Student: Which part of the target does this minibinder cover?

Tutor: The target is a metallopeptidase family protein from Micrococcales. The binder lies across a nonpolar patch formed by loops and short helices, its polar rim, and a neighbouring exposed strand. The structures are computed, so every effect on binding is a prediction, not a measurement.

Student: The target sequence is: MRSRSAAFDDAVLRAVEVCESRWSVSVADIEIGVEEVPPSDPSSWEDSVPLGRAFPADGRHRARMVLYRLPIQTRAHDRVEREALIEHVVRTQLAGLLGRPLDDEDDL

The 91-residue starting binder is: QLPPHSPETLRILMRLLRRLYEFMLREFERIEKRGDLSEEEKEEEKERIFEAFLELAEEAIEEYENGEFNAEIYLNGGRRPFGRARGEAEQ

In silico complex, binder last:
């Protein structure tokens, strides 16, 4: 039986591959991970629950992107919406890490 | 490398379940404060959150029961890397 976590991870991978193809780049130097829940520190959740977080490289660590599985699954009503939401989160986070905001001229 | 059914592995599982539960309770509180939702809509949102919590909790419990729960991943803050995420992704 295929686990639901494996299906989630596959959707993340597909979203990453779509971004690499669309922008003709490799993001192999960015660490990508999934966590079940966001950090429990209330200050991390000021106005809305994060669906993911990106961490720029800082000289000692590679750039990182983390998706939070439970928040994404609570937002999405079904597999199709979940996959679309995952794609949105991945694209937004990677664009920020690469310096390519989605509404930037480099995506026109 | 923890034994799959040891007390230590069970403790780590229970910590994960607690974090999932605490997240769900905070979401319930956040939903109750939404002024843009009717009472029926609030109940629908809570049901969806509860179902998502159950899905993740049941998955973790099933993995534990089957000896498949990888407690060592959860010792490091709960991050689950996959092929590309561990920095081993190829070019």
């Amino acid at each position: 039986m295929r686990s639901r976590s494996a299906a989630f991870d596959d959707a993340v991978l597909r979203a990453v591959e779509v971004c690499e193809s669309r922008w003709s780049v490799s993001v192999a130097d960015i660490e990508i991970g999934v966590e079940e829940v966001p950090p429990s520190d209330p200050s991390s959740w000021e106005d809305s629950v994060p669906l993911g977080r990106a961490f720029p490289a800082d000289g000692r660590h590679r750039a990182r992107m983390v998706l939070y599985r439970l928040p994404i699954q609570t937002r999405a009503h079904d597999r199709v919406e979940r996959e679309a939401l995952i794609e949105h989160v991945v694209r937004t986070q990677l664009a920020g890490l690469l310096g390519r905001p989605l509404d930037d001229e480099d995506d026109l | 490398q923890l034994p799959p059914h040891s007390p230590e592995t069970l403790r780590i599982l229970m910590r994960l379940l607690r974090r999932l539960y605490e997240f769900m309770l905070r979401e319930f509180e956040r939903i109750e404060k939404r002024g843009d939702l009717s009472e029926e809509e609030k109940e629908e949102e809570k049901e969806r959150i509860f179902e998502a919590f159950l899905e993740l909790a049941e998955e973790a419990i099933e993995e534990y029961e089957n000896g498949e729960f990888n407690a060592e991943i959860y010792l490091n803050g709960g991050r689950r890397p996959f092929g590309r995420a561990r920095g081993e992704a190829e070019q």

Binder E27, in the first helix, only grazes target W45 and V49. What should E27->P do to target engagement?

Tutor: Engagement is predicted to weaken, and no reliable bound arrangement emerges. Proline lacks the backbone hydrogen that a helix needs, so it may distort this one.

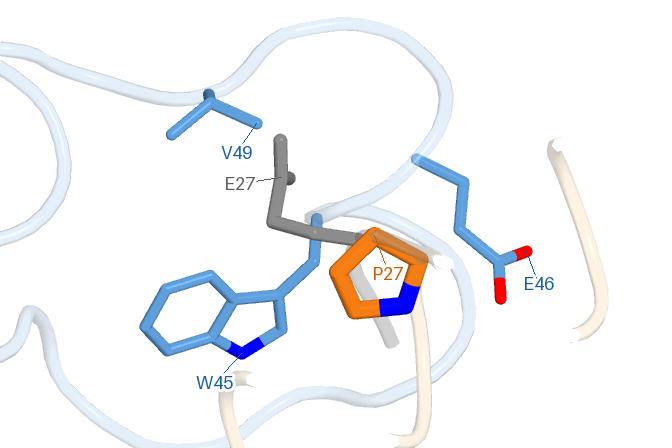
E27->P near target W45, E46 and V49, with the old side chain gray, the new one orange and target residues blue. Dashes in these pictures mark polar contacts in a single prediction; the text follows the consensus of the predictions, so the two can differ.

Student: Binder L56, in the second helix, rests against target R69 and L70. Does L56->M weaken or strengthen binding?

Tutor: Neither; predicted binding is steady. Methionine keeps those partners and reaches target E36, while some first-helix contacts slip. It seems an adequate nonpolar replacement.

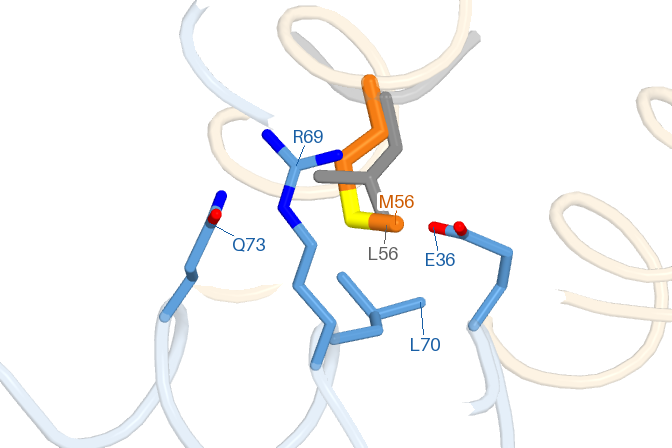
L56->M beside target E36, R69, L70 and Q73.

Student: Further along that helix, binder E59 forms a salt bridge with target R69 and a hydrogen bond to the backbone of S5. Would E59->Y be a step backward?

Tutor: Yes, modelled binding worsens, with no dependable placement on the target. Tyrosine removes the charge that pairs with target R69, and its ring may fit this polar corner poorly.

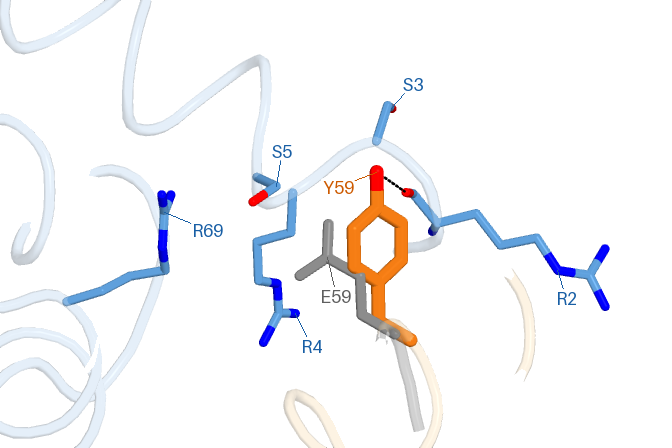
E59->Y near target R4, S5 and R69.

Student: Binder F53, also in the second helix, just brushes target L70. What's the verdict on F53->P?

Tutor: Neutral, as computed. Proline sits against target L70, and the binder's first helix trades some contacts for others. Proline often damages helices, and the contacts don't explain why it is tolerated here.

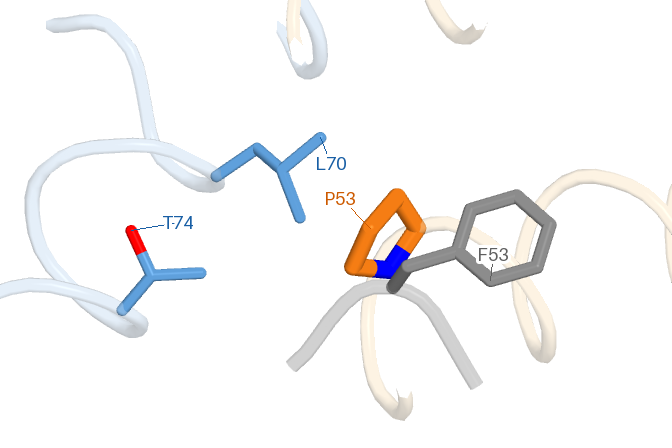
F53->P beside target L70 and T74.

Student: In the binder's tail loop, R80 forms salt bridges with target D9 and E36 and a backbone hydrogen bond with V34, but sits near the positive R69. How should R80->M affect engagement?

Tutor: Little change is predicted. Methionine lies against target I32 and G33 instead. Binder R79 now pairs with target D9, and binder R86 with target E20, so the tail may compensate by rearranging.

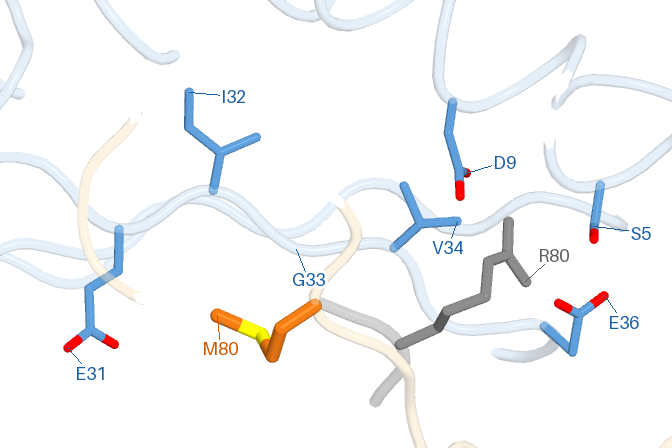
R80->M with target D9, I32, G33, V34 and E36.

Student: In the first helix, binder R26 touches target S40 and W45, and binder R30 touches target S48 and V49. Both hydrogen-bond to target backbone. Does R26->L/R30->N strengthen or weaken binding?

Tutor: Neither, in the prediction. Leucine retains target W45, asparagine hardly reaches V49, and binder E27 gains a salt bridge with target R75. The lost hydrogen bonds appear either minor or compensated.

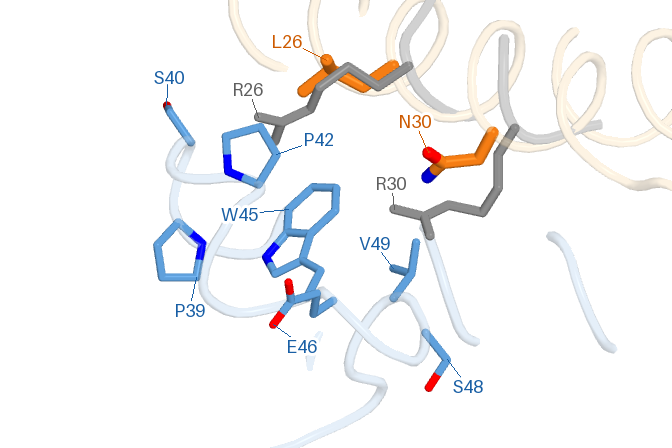
R26->L/R30->N near target S40, W45, S48 and V49.

Student: Binder A85, in the tail, has no lasting contact with the target. Would A85->K set the binder back?

Tutor: No, computed binding stands still. Lysine finds no lasting partner either, probably because this position lies outside the interface.

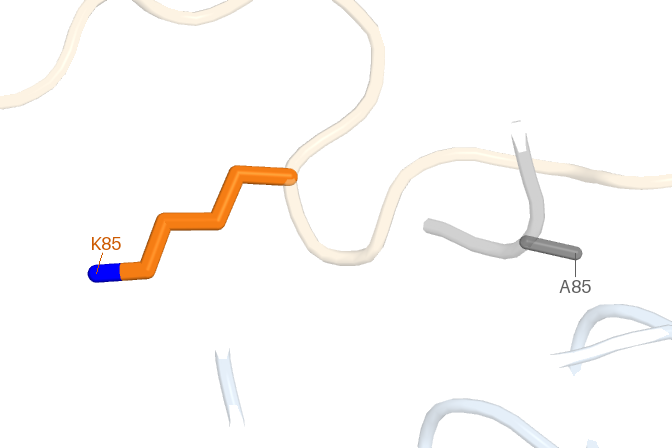
A85->K, with the old binder overlaid on the new pose and no target residue close enough to draw.

Student: The tail's R79 leans on target E35 and forms a salt bridge with it. What's the verdict on R79->N?

Tutor: Neutral, with predicted binding about the same. Asparagine still touches target E35 without pairing charges, which suggests that this salt bridge adds little.

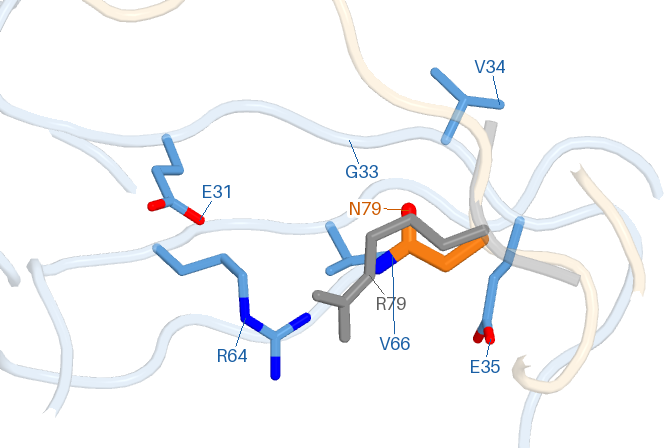
R79->N near target G33, E35, R64 and V66.

Student: Back in the first helix, binder R30 hydrogen-bonds to the backbone of target D47 and touches S48 and V49. What do you predict for R30->V alone?

Tutor: Probably no change in modelled engagement. Valine makes no persistent contact, so the arginine's hold on this edge looks dispensable.

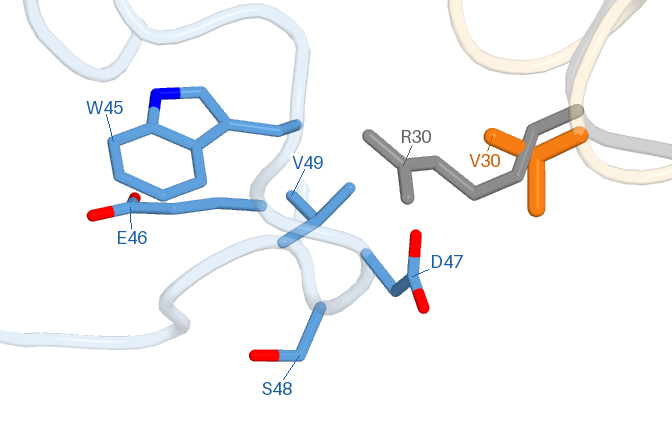
R30->V near target D47, S48 and V49.

Student: Binder L20, in the same helix, lightly touches target E36, V37 and L70. Does L20->R weaken or strengthen binding?

Tutor: It weakens predicted binding, and the mutant has no convincing bound position. A long, charged side chain may be hard to accommodate here, either against the target or within the binder's fold. Light contact need not mean spare room.

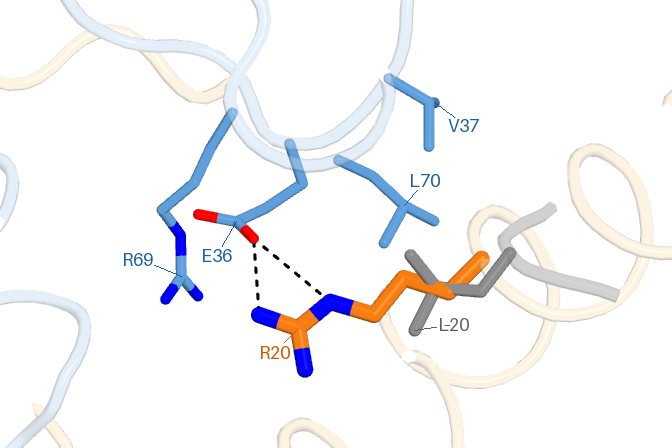
L20->R near target E36, V37, R69 and L70.

Student: Binder G77, early in the tail, skims target E35. Would G77->H be a step backward?

Tutor: No, the prediction is more like standing still. Histidine also only skims target E35, so its ring apparently adds little. The starting binder remains the best design so far, with no substitution carried forward.

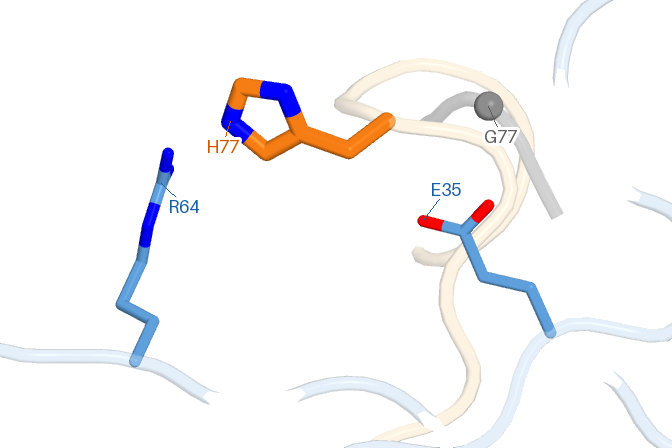
G77->H near target E35 and R64.

Student: In the second helix, binder R48 hydrogen-bonds to target H77 and the backbone of T74 and R75. Binder E55 hydrogen-bonds to target Q73. What's the verdict on R48->H/E55->D?

Tutor: Favourable: predicted binding improves greatly, and this mutant becomes the best design so far. Histidine hydrogen-bonds to the backbone of target Q73, T74 and A76 while nestling against T74 and H77. Aspartate forms a salt bridge with target R4, and binder E45 gains a hydrogen bond to target H77.

The end of a helix exposes backbone carbonyls, and histidine may cap this target helix more neatly than a flexible arginine. But the substitutions arrive together, so neither can take the credit alone.

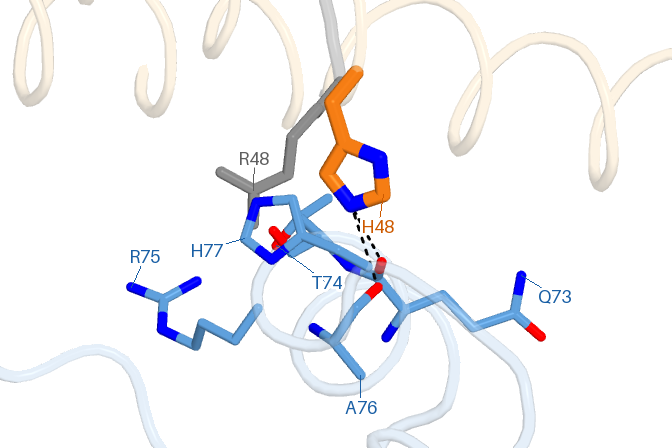
R48->H beside target Q73, T74, R75, A76 and H77.

Student: In that design, binder F23 in the first helix sits among target V37, P38, W45, V49, L70 and P71. Binder E45, in the second, has its bond to target H77. How should F23->M/E45->T affect engagement?

Tutor: Weaker engagement is expected, so neither substitution is kept. Methionine misses target W45 and P71, and threonine loses H77. A flexible chain may fill the nonpolar patch less well than a broad ring, though this mutant alone cannot separate the effects.

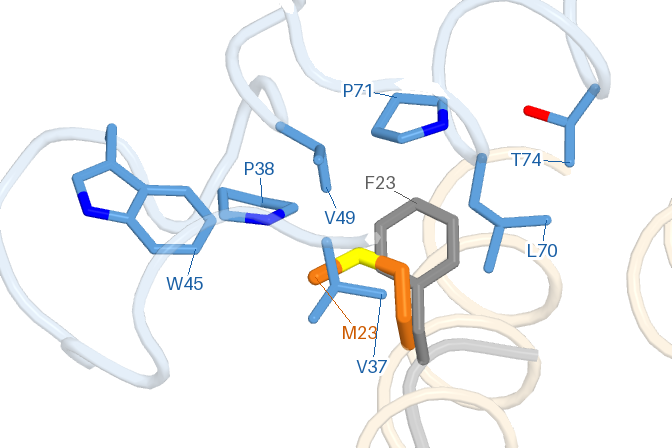
F23->M among target V37, P38, W45, V49, L70 and P71.

Student: The tail's F82 lies against target D9, V12, L13, I32, G33 and V34, with a backbone hydrogen bond to I32. Does F82->I weaken or strengthen binding?

Tutor: It strengthens predicted binding and joins R48->H/E55->D in the best design so far. Isoleucine keeps the backbone bond and all those neighbours except target G33. Its branched shape favours extended backbone and may fit better between the target's helix and strand, although the contacts alone don't explain the gain.

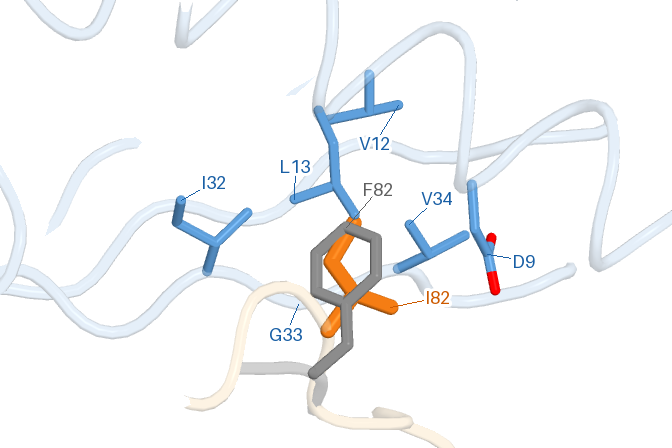
F82->I among target D9, V12, L13, I32 and V34.

Student: Binder F23 still covers the nonpolar patch, while binder R30 now sits near the like-charged target R75. Would F23->L/R30->F be a step backward?

Tutor: Yes, computed binding is far worse, and the pair is dropped. Leucine loses target W45 and L70. The new phenylalanine lies along target W45 through V49, but binder E27 and E45 lose their hydrogen bonds to target T74 and H77, respectively. Losing the central ring is a plausible cause, though the added ring could also shift the helices.

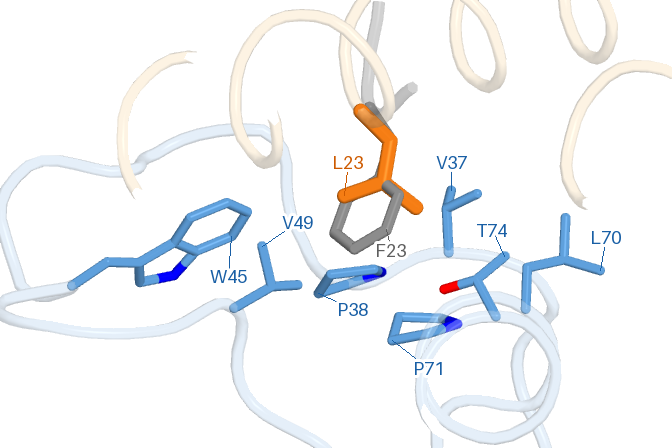
F23->L among target V37, P38, W45, V49, L70 and P71.

Student: In the best design so far, second-helix L56 touches target E36, R69 and L70. What's the verdict on L56->Q?

Tutor: Neutral in the prediction, so leucine stays. Glutamine keeps target R69 and L70 and hydrogen-bonds to the side chain and backbone of E36. Those bonds may only repay the cost of taking a polar group out of water.

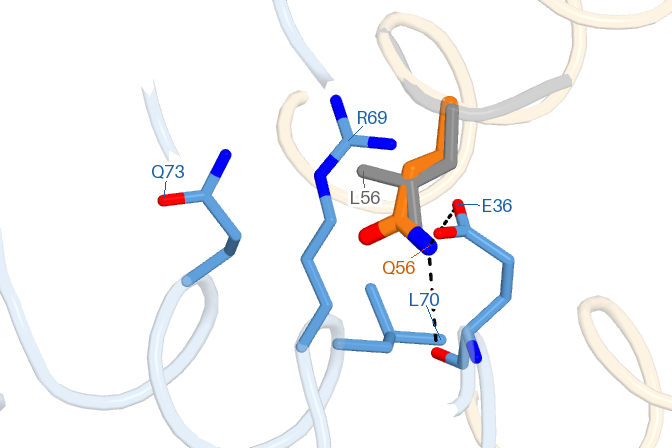
L56->Q beside target E36, R69, L70 and Q73.

Student: Binder E45, in that helix, touches and hydrogen-bonds to target H77. What do you predict for E45->T by itself?

Tutor: Engagement is expected to stay about the same, and the substitution is not kept. Threonine has no stable target contact, so the bond to H77 appears optional. That points to F23->M as the likelier cause of the earlier loss, although F82->I is now present too.

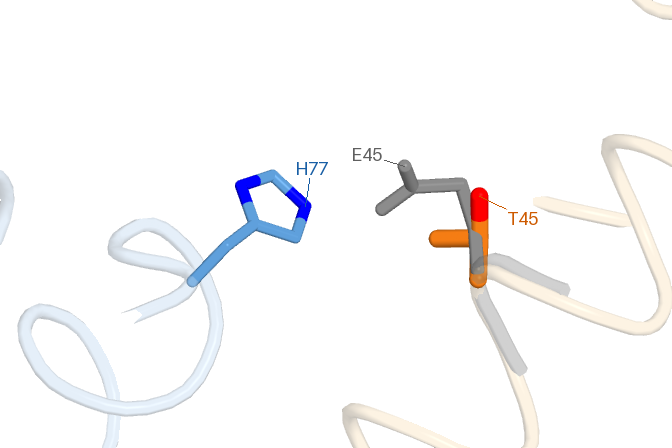
E45->T near target H77.

Student: Which design comes out best overall?

Tutor: The one carrying R48->H/E55->D/F82->I. It is predicted to bind far better than the start, with a confidently modelled interface. Its sequence is: QLPPHSPETLRILMRLLRRLYEFMLREFERIEKRGDLSEEEKEEEKEHIFEAFLDLAEEAIEEYENGEFNAEIYLNGGRRPIGRARGEAEQ

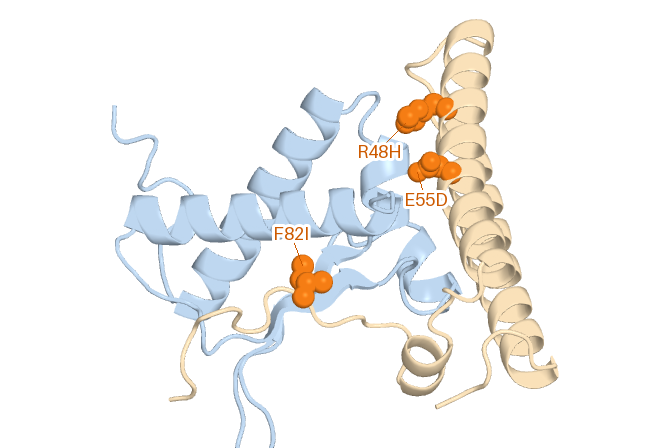
The whole final complex, with the target pale blue, the binder pale orange and the side chains that differ from the start as orange spheres.

Student: So what does this target want from a binder?

Tutor: The predictions favour an aromatic ring at binder position 23, spanning the target patch around P38, W45, V49, L70 and P71. In the second helix, they favour H48 and D55 together: histidine bonding to the backbone at the end of a target helix, and a short acid near target R4 and R69. Binder E59 supplies another acid for that positive corner. In the tail, they prefer branched, nonpolar I82 to phenylalanine, with its backbone paired to target I32.

Binder position 56 accepts leucine, methionine or glutamine, and the tested changes at 77, 79, 80 and 85 matter little, even where salt bridges disappear. The predictions argue against proline at binder position 27, arginine at 20 and tyrosine at 59 and, on the evidence of paired substitutions, against trading the ring at 23 for a smaller nonpolar side chain.